Nanobody side chains against a phosphoribosyltransferase domain

A tryptophan in a target loop marked this site, offering both its ring and its backbone to a partner. The target was a phosphoribosyltransferase domain-containing protein from a bioreactor metagenome, and the binder was a 125-residue nanobody. All structures and changes in binding described here were computed, and none was measured.

Target sequence: MSSFWQLLIDIFFPPVCIECRQRISAGVLCPSCRKKLQDFRILQPRTYSCPDIESICLFYRYDAGIKEALHEVKFHGKKRLLAAMAEEMSILETPKRVCAMWNLPENIVVVPIPTDRKRVAQRGYDVPQGIFSEWSQEQGFIWLEALARIRSTQPQYGLDRSNRRKNVRGCFNTIRDIRGKSILLVDDIFTSGATAEEAAHILRKQGASNVWAIAFAGGADNDK

Starting nanobody: QVQLVESGGGLVQAGGSLRLACIASGRTFNLVTYAWFRQAPGKEREFVAAINLYDGSTYYGESVKGRFTISRDNAKNTVYLQMNRLKPEDTAVYFCAATYIVSDAPYKESRYKFWGQGTQVTVSS

This is the structural model for those sequences.
Amino acid sequence: MSSFWQLLIDIFFPPVCIECRQRISAGVLCPSCRKKLQDFRILQPRTYSCPDIESICLFYRYDAGIKEALHEVKFHGKKRLLAAMAEEMSILETPKRVCAMWNLPENIVVVPIPTDRKRVAQRGYDVPQGIFSEWSQEQGFIWLEALARIRSTQPQYGLDRSNRRKNVRGCFNTIRDIRGKSILLVDDIFTSGATAEEAAHILRKQGASNVWAIAFAGGADNDK
Amino acid sequence: QVQLVESGGGLVQAGGSLRLACIASGRTFNLVTYAWFRQAPGKEREFVAAINLYDGSTYYGESVKGRFTISRDNAKNTVYLQMNRLKPEDTAVYFCAATYIVSDAPYKESRYKFWGQGTQVTVSS
């Protein structure tokens, strides 16, 4: 009886807002902190040197409790927290609103930007999948794992914009047929756009029609 | 929303054949992966076969390879499991499952969002 054990866990370890530690019922933020940290932005691809992307949307500022949550799920195996981050996508109205604004076709395929396979194996999950795959299914979209990372890259942290683009050049390949498909790329964090553009570039080169991108959070140091 | 209904189960002698059907209805646009799982009394549910409609790929559990074939009739929104050379060990409730996900792990139950009620297959010796 998994529901009995879940009830016991919730009594002894109630979910709390990662920002203010107030008790919450869903997601990672209370309504007040969500309002404070929500940062719905639609970015112009030319500003971020993303010629292969139609439009880019961010939902949270990569700051404070959102930065902490992402760090914990990426580096400390916090699977329950990852599930709570997925709930944020359902709590937010803005993801559905942007899909409507972009007039995304019903046959769009959602493609996660692949993370380091070694880290996925170590922690037992993939962060973009954990954040977006349930939301994608709620929209009735195909979730297609169409990209693989084919070489090591330096950490993007500490690199300037030009070196971030060079660092990821050629690091992805397609592993499934995406010819003629409209694609929604998803990633956990958007910074300079280098990773998203490299993914979009290879998809367009291999015959994708249109590529849009969303990310859970964006860095303040890359704001325009 | 989405409903999956299995049919074609029943009693058959060892060595015989059955064909199961899974009919999907409701919001089935973009349902791209269908699978069959089975559960014998007192055992855990076991992966049987999957078909990925995105590229046509098929996958089989080791115990059924060469005997079972999964296929799709696009016009009828129906996925079939042809079961040949049936053995008493194939006796189980067979469940159809479906998802929007295309991945490398179609054998994992957690990938499937929608499930049918199951159909009984009984193989007598």
């Amino acid at each position: 009886m998994s529901s009995f054990w879940q009830l016991l866990i919730d009594i002894f370890f109630p979910p709390v807002c990662i920002e203010c530690r107030q008790r919450i019922s869903a997601g990672v933020l209370c309504p007040s902190c969500r309002k404070k940290l929500q940062d719905f932005r639609i970015l112009q691809p030319r500003t971020y040197s993303c010629p292969d992307i139609e439009s880019i949307c961010l939902f949270y500022r990569y700051d404070a409790g959102i930065k902490e949550a992402l760090h914990e799920v990426k580096f400390h195996g916090k699977k329950r927290l990852l599930a709570a981050m997925a709930e944020e996508m359902s709590i937010l109205e803005t993801p559905k609103r942007v899909c409507a604004m972009w007039n995304l076709p019903e046959n769009i395929v959602v493609v996660p930007i692949p993370t380091d396979r070694k880290r996925v194996a170590q922690r037992g999950y993939d962060v973009p999948q954990g954040i977006f795959s349930e939301w994608s299914q709620e929209q009735g979209f195909i979730w297609l794992e169409a990209l693989a990372r084919i070489r090591s890259t330096q950490p993007q942290y500490g690199l300037d914009r030009s070196n971030r683009r060079k660092n990821v050049r050629g690091c992805f390949n397609t592993i499934r047929d995406i010819r003629g498909k409209s694609i929604l790329l998803v990633d956990d964090i958007f910074t300079s756009g280098a990773t998203a553009e490299e993914a979009a570039h290879i998809l367009r080169k291999q015959g994708a029609s249109n590529v849009w991108a969303i990310a859970f959070a964006g860095g303040a140091d890359n704001d325009k | 929303q989405v409903q999956l209904v299995e049919s074609g189960g029943g009693l058959v002698q060892a060595g015989g054949s059955l064909r199961l059907a899974c009919i999907a209805s409701g919001r089935t646009f973009n349902l791209v992966t269908y699978a069959w799982f089975r559960q014998a009394p007192g055992k855990e549910r076991e992966f049987v076969a999957a078909i990925n409609l995105y590229d046509g790929s098929t996958y089989y559990g080791e115990s059924v390879k060469g005997r079972f074939t999964i296929s799709r009739d696009n016009a009828k929104n129906t996925v079939y499991l042809q079961m040949n050379r049936l053995k008493p060990e194939d006796t189980a409730v067979y469940f159809c499952a479906a998802t929007y996900i295309v991945s490398d792990a179609p054998y994992k139950e957690s990938r499937y969002k929608f499930w049918g009620q199951g159909t009984q297959v009984t193989v007598s010796s």

Residues are numbered sequentially along each chain, without an antibody numbering scheme. The tryptophan, W143, lay in the target's G140 to E145 loop, near a helix bearing E134 and Q137. Every swap was in the nanobody, and the residues it contacted were the target's. Each mutant was built on and compared with the incumbent, the best design so far.

1. F29S and N30F changed CDR1, where F29 lay against E106 and N107, and N30 touched I142 and hydrogen-bonded to the backbone of E106 and G140. Predicted affinity fell sharply. S29 made no lasting contact, F30 rested on Q137, and CDR3 lost some contacts while gaining others. A phenyl ring cannot replace an amide's hydrogen bonds, which may explain part of the loss, though neither swap was tested alone.

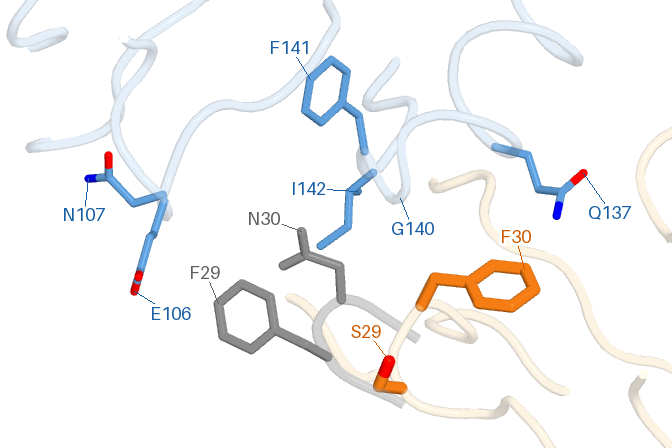
N30F and F29S near target E106, G140 and I142, with old side chains gray, new ones orange and target residues blue. Only one of the repeated predictions is pictured each time, with dashes for its possible hydrogen bonds; some don't hold up in repeat predictions, and the text doesn't count them.

2. Y54W enlarged a CDR2 aromatic that touched L144, D177 and K181 and hydrogen-bonded to the D177 backbone. Predicted affinity rose, and this mutant became the incumbent. W54 kept the hydrogen bond and the L144 and K181 contacts while also reaching V109 and I142. The broader indole probably covered more of this hydrophobic patch.

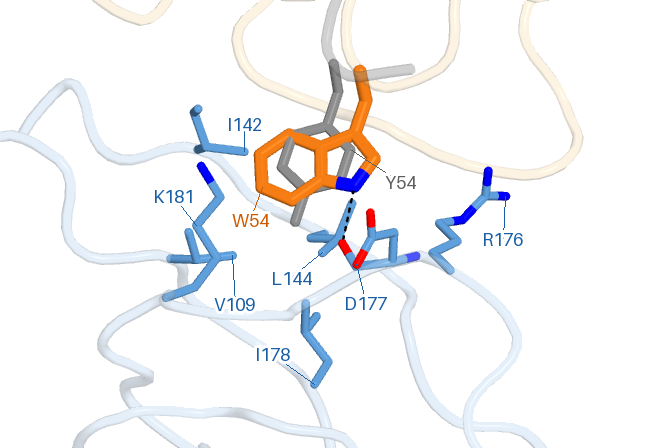
Y54W beside target V109, I142, L144 and K181.

3. I101S shortened a CDR3 side chain that rested against Q137 and W143. By the model, the mutant was less likely to bind, and it was dropped. Serine still touched W143 but no longer reached Q137, suggesting that isoleucine's nonpolar bulk filled useful space.

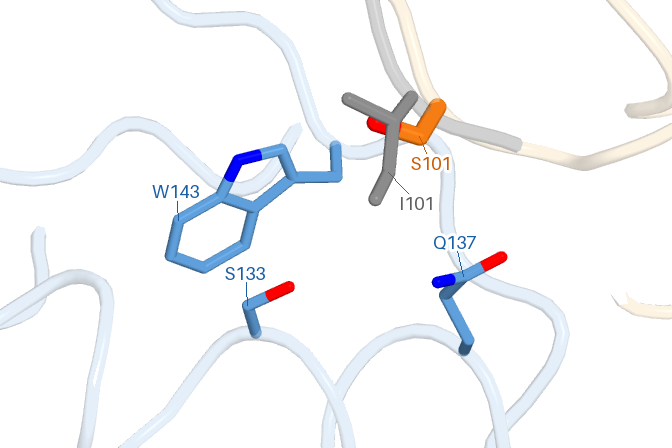
I101S with target Q137 and W143.

4. V102M and S103T came next. V102 paired its backbone with those of W143 and E145 and touched L144 and R176, while S103 touched E145 and made a backbone hydrogen bond to R176. Predicted affinity dropped steeply, and the model could not place the nanobody reliably. Methionine may have fitted poorly where compact, strand-favoring valine had sat, but no dependable structure showed this.

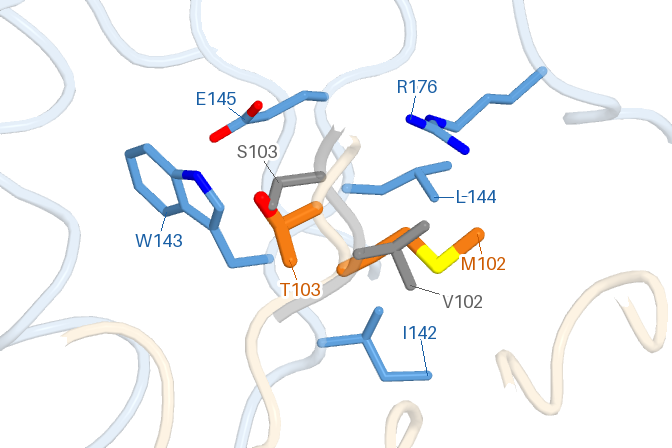
V102M and S103T, overlaid on the earlier design's pose, near target W143, E145 and R176.

5. F29L and T99V replaced the ring beside E106 and N107 and a threonine hydrogen-bonded to Q137. Predicted affinity hardly moved, so the incumbent stayed. L29 touched only E106, V99 merely grazed Q137, and residues 102 and 103 lost some contacts with E145 and R176. Neither the ring nor the hydroxyl appeared essential.

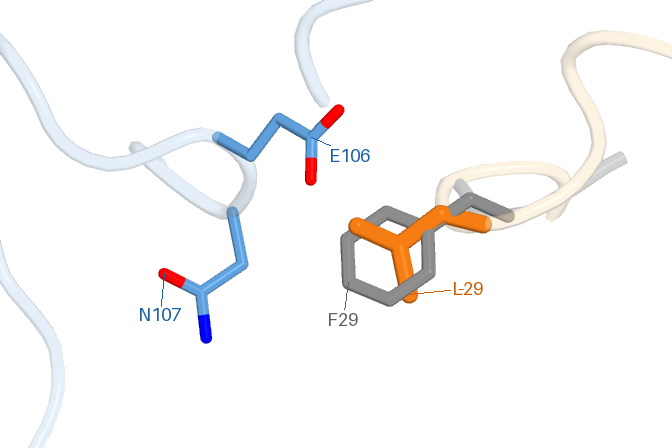
F29L next to target E106 and N107.

6. Y100R and K113R put two arginines into CDR3. Y100 had touched Q137, G140 and F141 and paired backbones with W143, while K113 had touched Q137 and formed a salt bridge with E134. The model rated this mutant more likely to bind, and both swaps were carried forward. The contacts changed little, except that R100 no longer touched Q137. Added positive charge may have suited this glutamate-rich area, but the credit could not be divided.

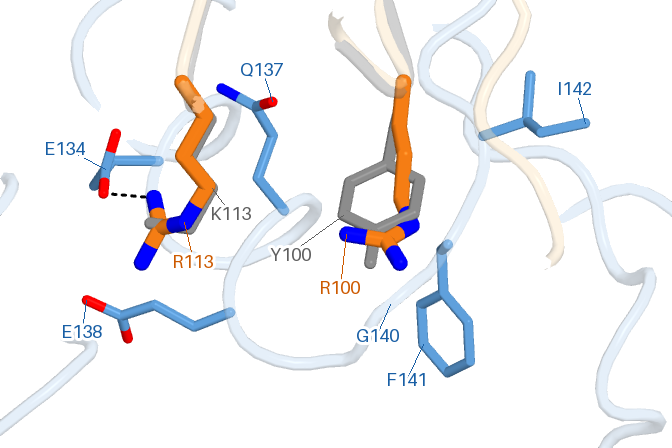
Y100R and K113R near target E134, Q137, G140 and F141.

7. N30T altered the asparagine that touched I142 and bonded to the backbone of E106 and G140. Predicted affinity fell, and asparagine was retained. T30 kept the G140 and I142 contacts but lost the E106 bond, while R100 gained contacts with Q137. The shorter, branched threonine perhaps fitted this stretch of backbone less well.

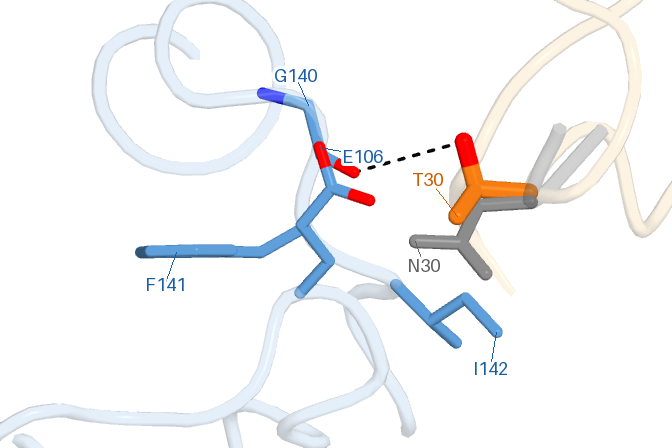
N30T with target E106, G140 and I142.

8. R100K exchanged one positive residue for another at a position touching G140 and F141 and paired with the W143 backbone. The result was lower predicted affinity, so arginine stayed. Lysine made the same contacts, which left the fall unexplained, although positive charge alone was apparently not enough.

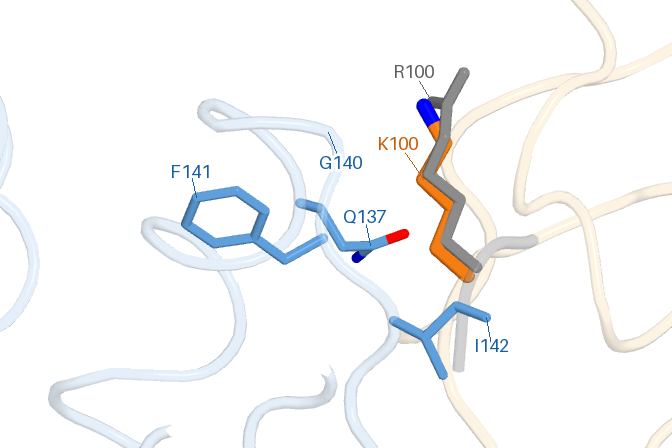
R100K beside target G140 and F141.

9. F29K was combined with S103T. In the incumbent, F29 only brushed G140, and S103 touched E145 and made its backbone bond to R176. The mutant was about as likely to bind as before, by the model, and was not kept. K29 formed a salt bridge with E106, T103 hydrogen-bonded to E145, and the nanobody's R111 bonded to Q129. The bonds from residue 103 to R176 and from N30 to E106 disappeared, so gains and losses may have cancelled.

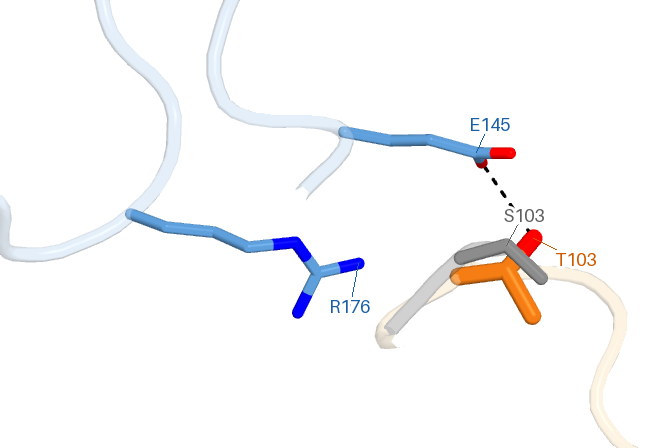
S103T near target E145 and R176.

10. S103T was then tried alone, adding a methyl group to the serine that contacted E145 and R176. Predicted affinity was essentially unchanged, and the incumbent stood. T103 hydrogen-bonded to E145 and kept the R176 bond, while N30 again lost its bond to E106. Either small hydroxyl residue seemed acceptable, which pointed to V102M as the likelier culprit in mutant 4.

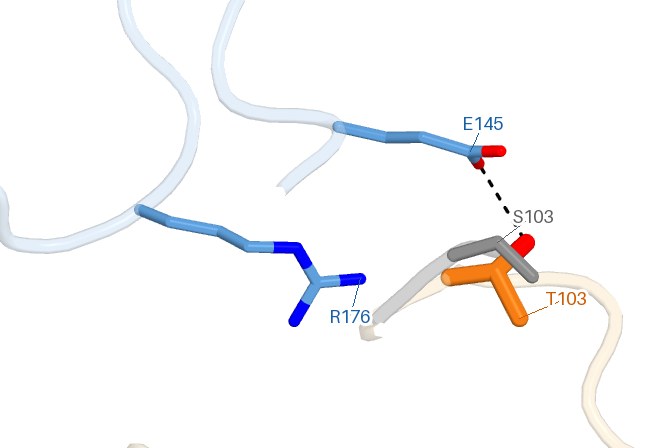
S103T between target E145 and R176.

11. D55T and R113I removed two charges: a CDR2 aspartate that grazed R176, and the arginine that touched Q137 and paired with E134. A large fall in predicted affinity ruled this mutant out. I113 still touched Q137 but could form no salt bridge, T55 had no persistent partner, and W54 and N30 each lost a hydrogen bond. The missing E134 bridge was the likeliest cause, though D55T may have contributed.

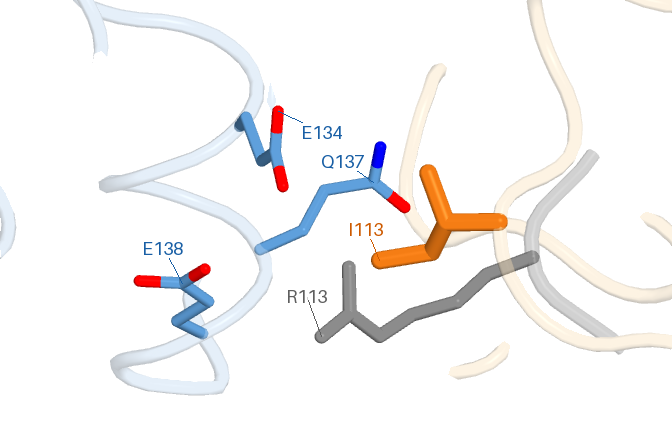
R113I with target E134, Q137 and E138.

12. W54Y and I101T changed the tryptophan spanning V109, I142, L144 and K181, and the isoleucine against Q137 and W143. By the model, binding became less likely, and neither swap was kept. Y54 lost V109 and I142, while T101 still touched W143 and gained a hydrogen bond to Q137. Reduced hydrophobic contact probably outweighed that bond, consistent with mutants 2 and 3.

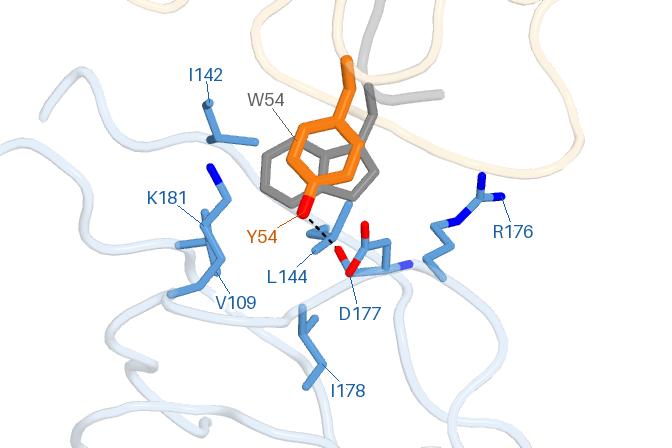
W54Y near target V109, I142 and L144.

13. W54R and R100F replaced the indole on the hydrophobic patch and the arginine beside G140 and F141. Predicted affinity plunged, and no trustworthy binding arrangement emerged. A positive charge among nonpolar side chains and near K181 was a plausible cause, but the two swaps could not be separated.

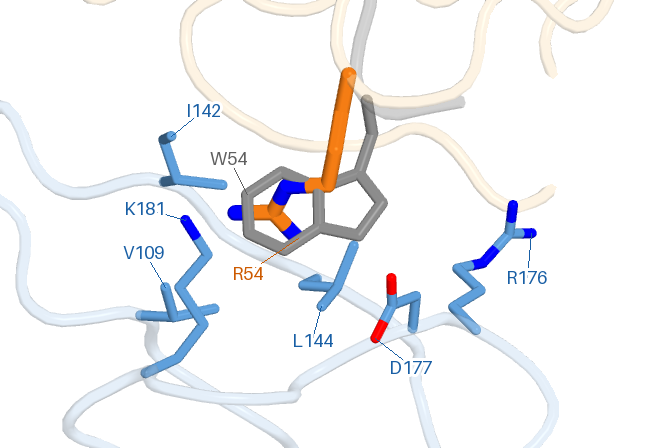
W54R, overlaid on the earlier design's pose, near target I142, L144 and K181.

14. F29K and P106F changed the phenylalanine that brushed G140 and a CDR3 proline with no regular target contact. Predicted affinity rose, making this mutant the incumbent. K29 formed a salt bridge with the target's E106, while the nanobody's F106 stayed clear of the target. R100 gained contact with Q137 and S103 bonded to E145, though the N30 bond to E106 and the S103 bond to R176 were lost. The same salt bridge had brought no net gain in mutant 9, so F106 may have helped by reshaping CDR3, but it was never tested alone.

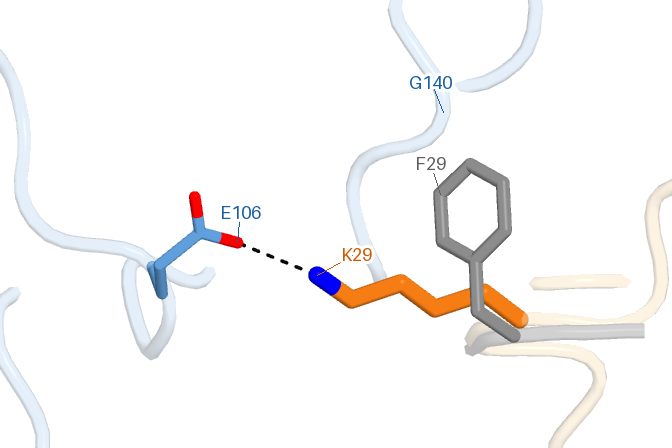
F29K with target E106 and G140.

This last mutant was the best overall, with a confidently modelled interface and far higher predicted affinity than the start. It carried F29K, Y54W, Y100R, P106F and K113R.

Final nanobody: QVQLVESGGGLVQAGGSLRLACIASGRTKNLVTYAWFRQAPGKEREFVAAINLWDGSTYYGESVKGRFTISRDNAKNTVYLQMNRLKPEDTAVYFCAATRIVSDAFYKESRYRFWGQGTQVTVSS

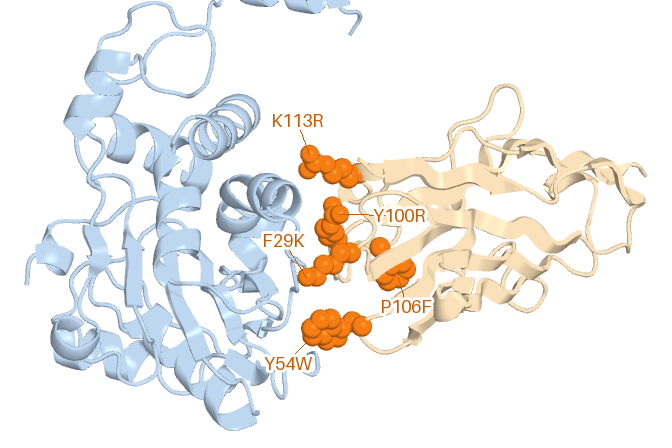
The final complex, with the target pale blue, the binder pale orange and side chains that differ from the start as orange spheres.

The predictions favored a CDR3 that paired its backbone with the target's W143 and E145, with arginine at binder position 100, nonpolar isoleucine at 101 and compact valine at 102. They favored tryptophan at 54 over the target's V109, I142 and L144, and asparagine at 30 beside its G140. Around this core, the best design paired binder R113, R111, K29 and D104 with target E134, E145, E106 and R176, respectively. Binder positions 29, 99 and 103 tolerated some variation. The predictions argued against small polar residues at 101, threonine at 30, lysine at 100 and a smaller ring at 54. From paired swaps only, they also warned against methionine at 102, a bulky ring at 30, positive charge at 54 and loss of the charge at 113.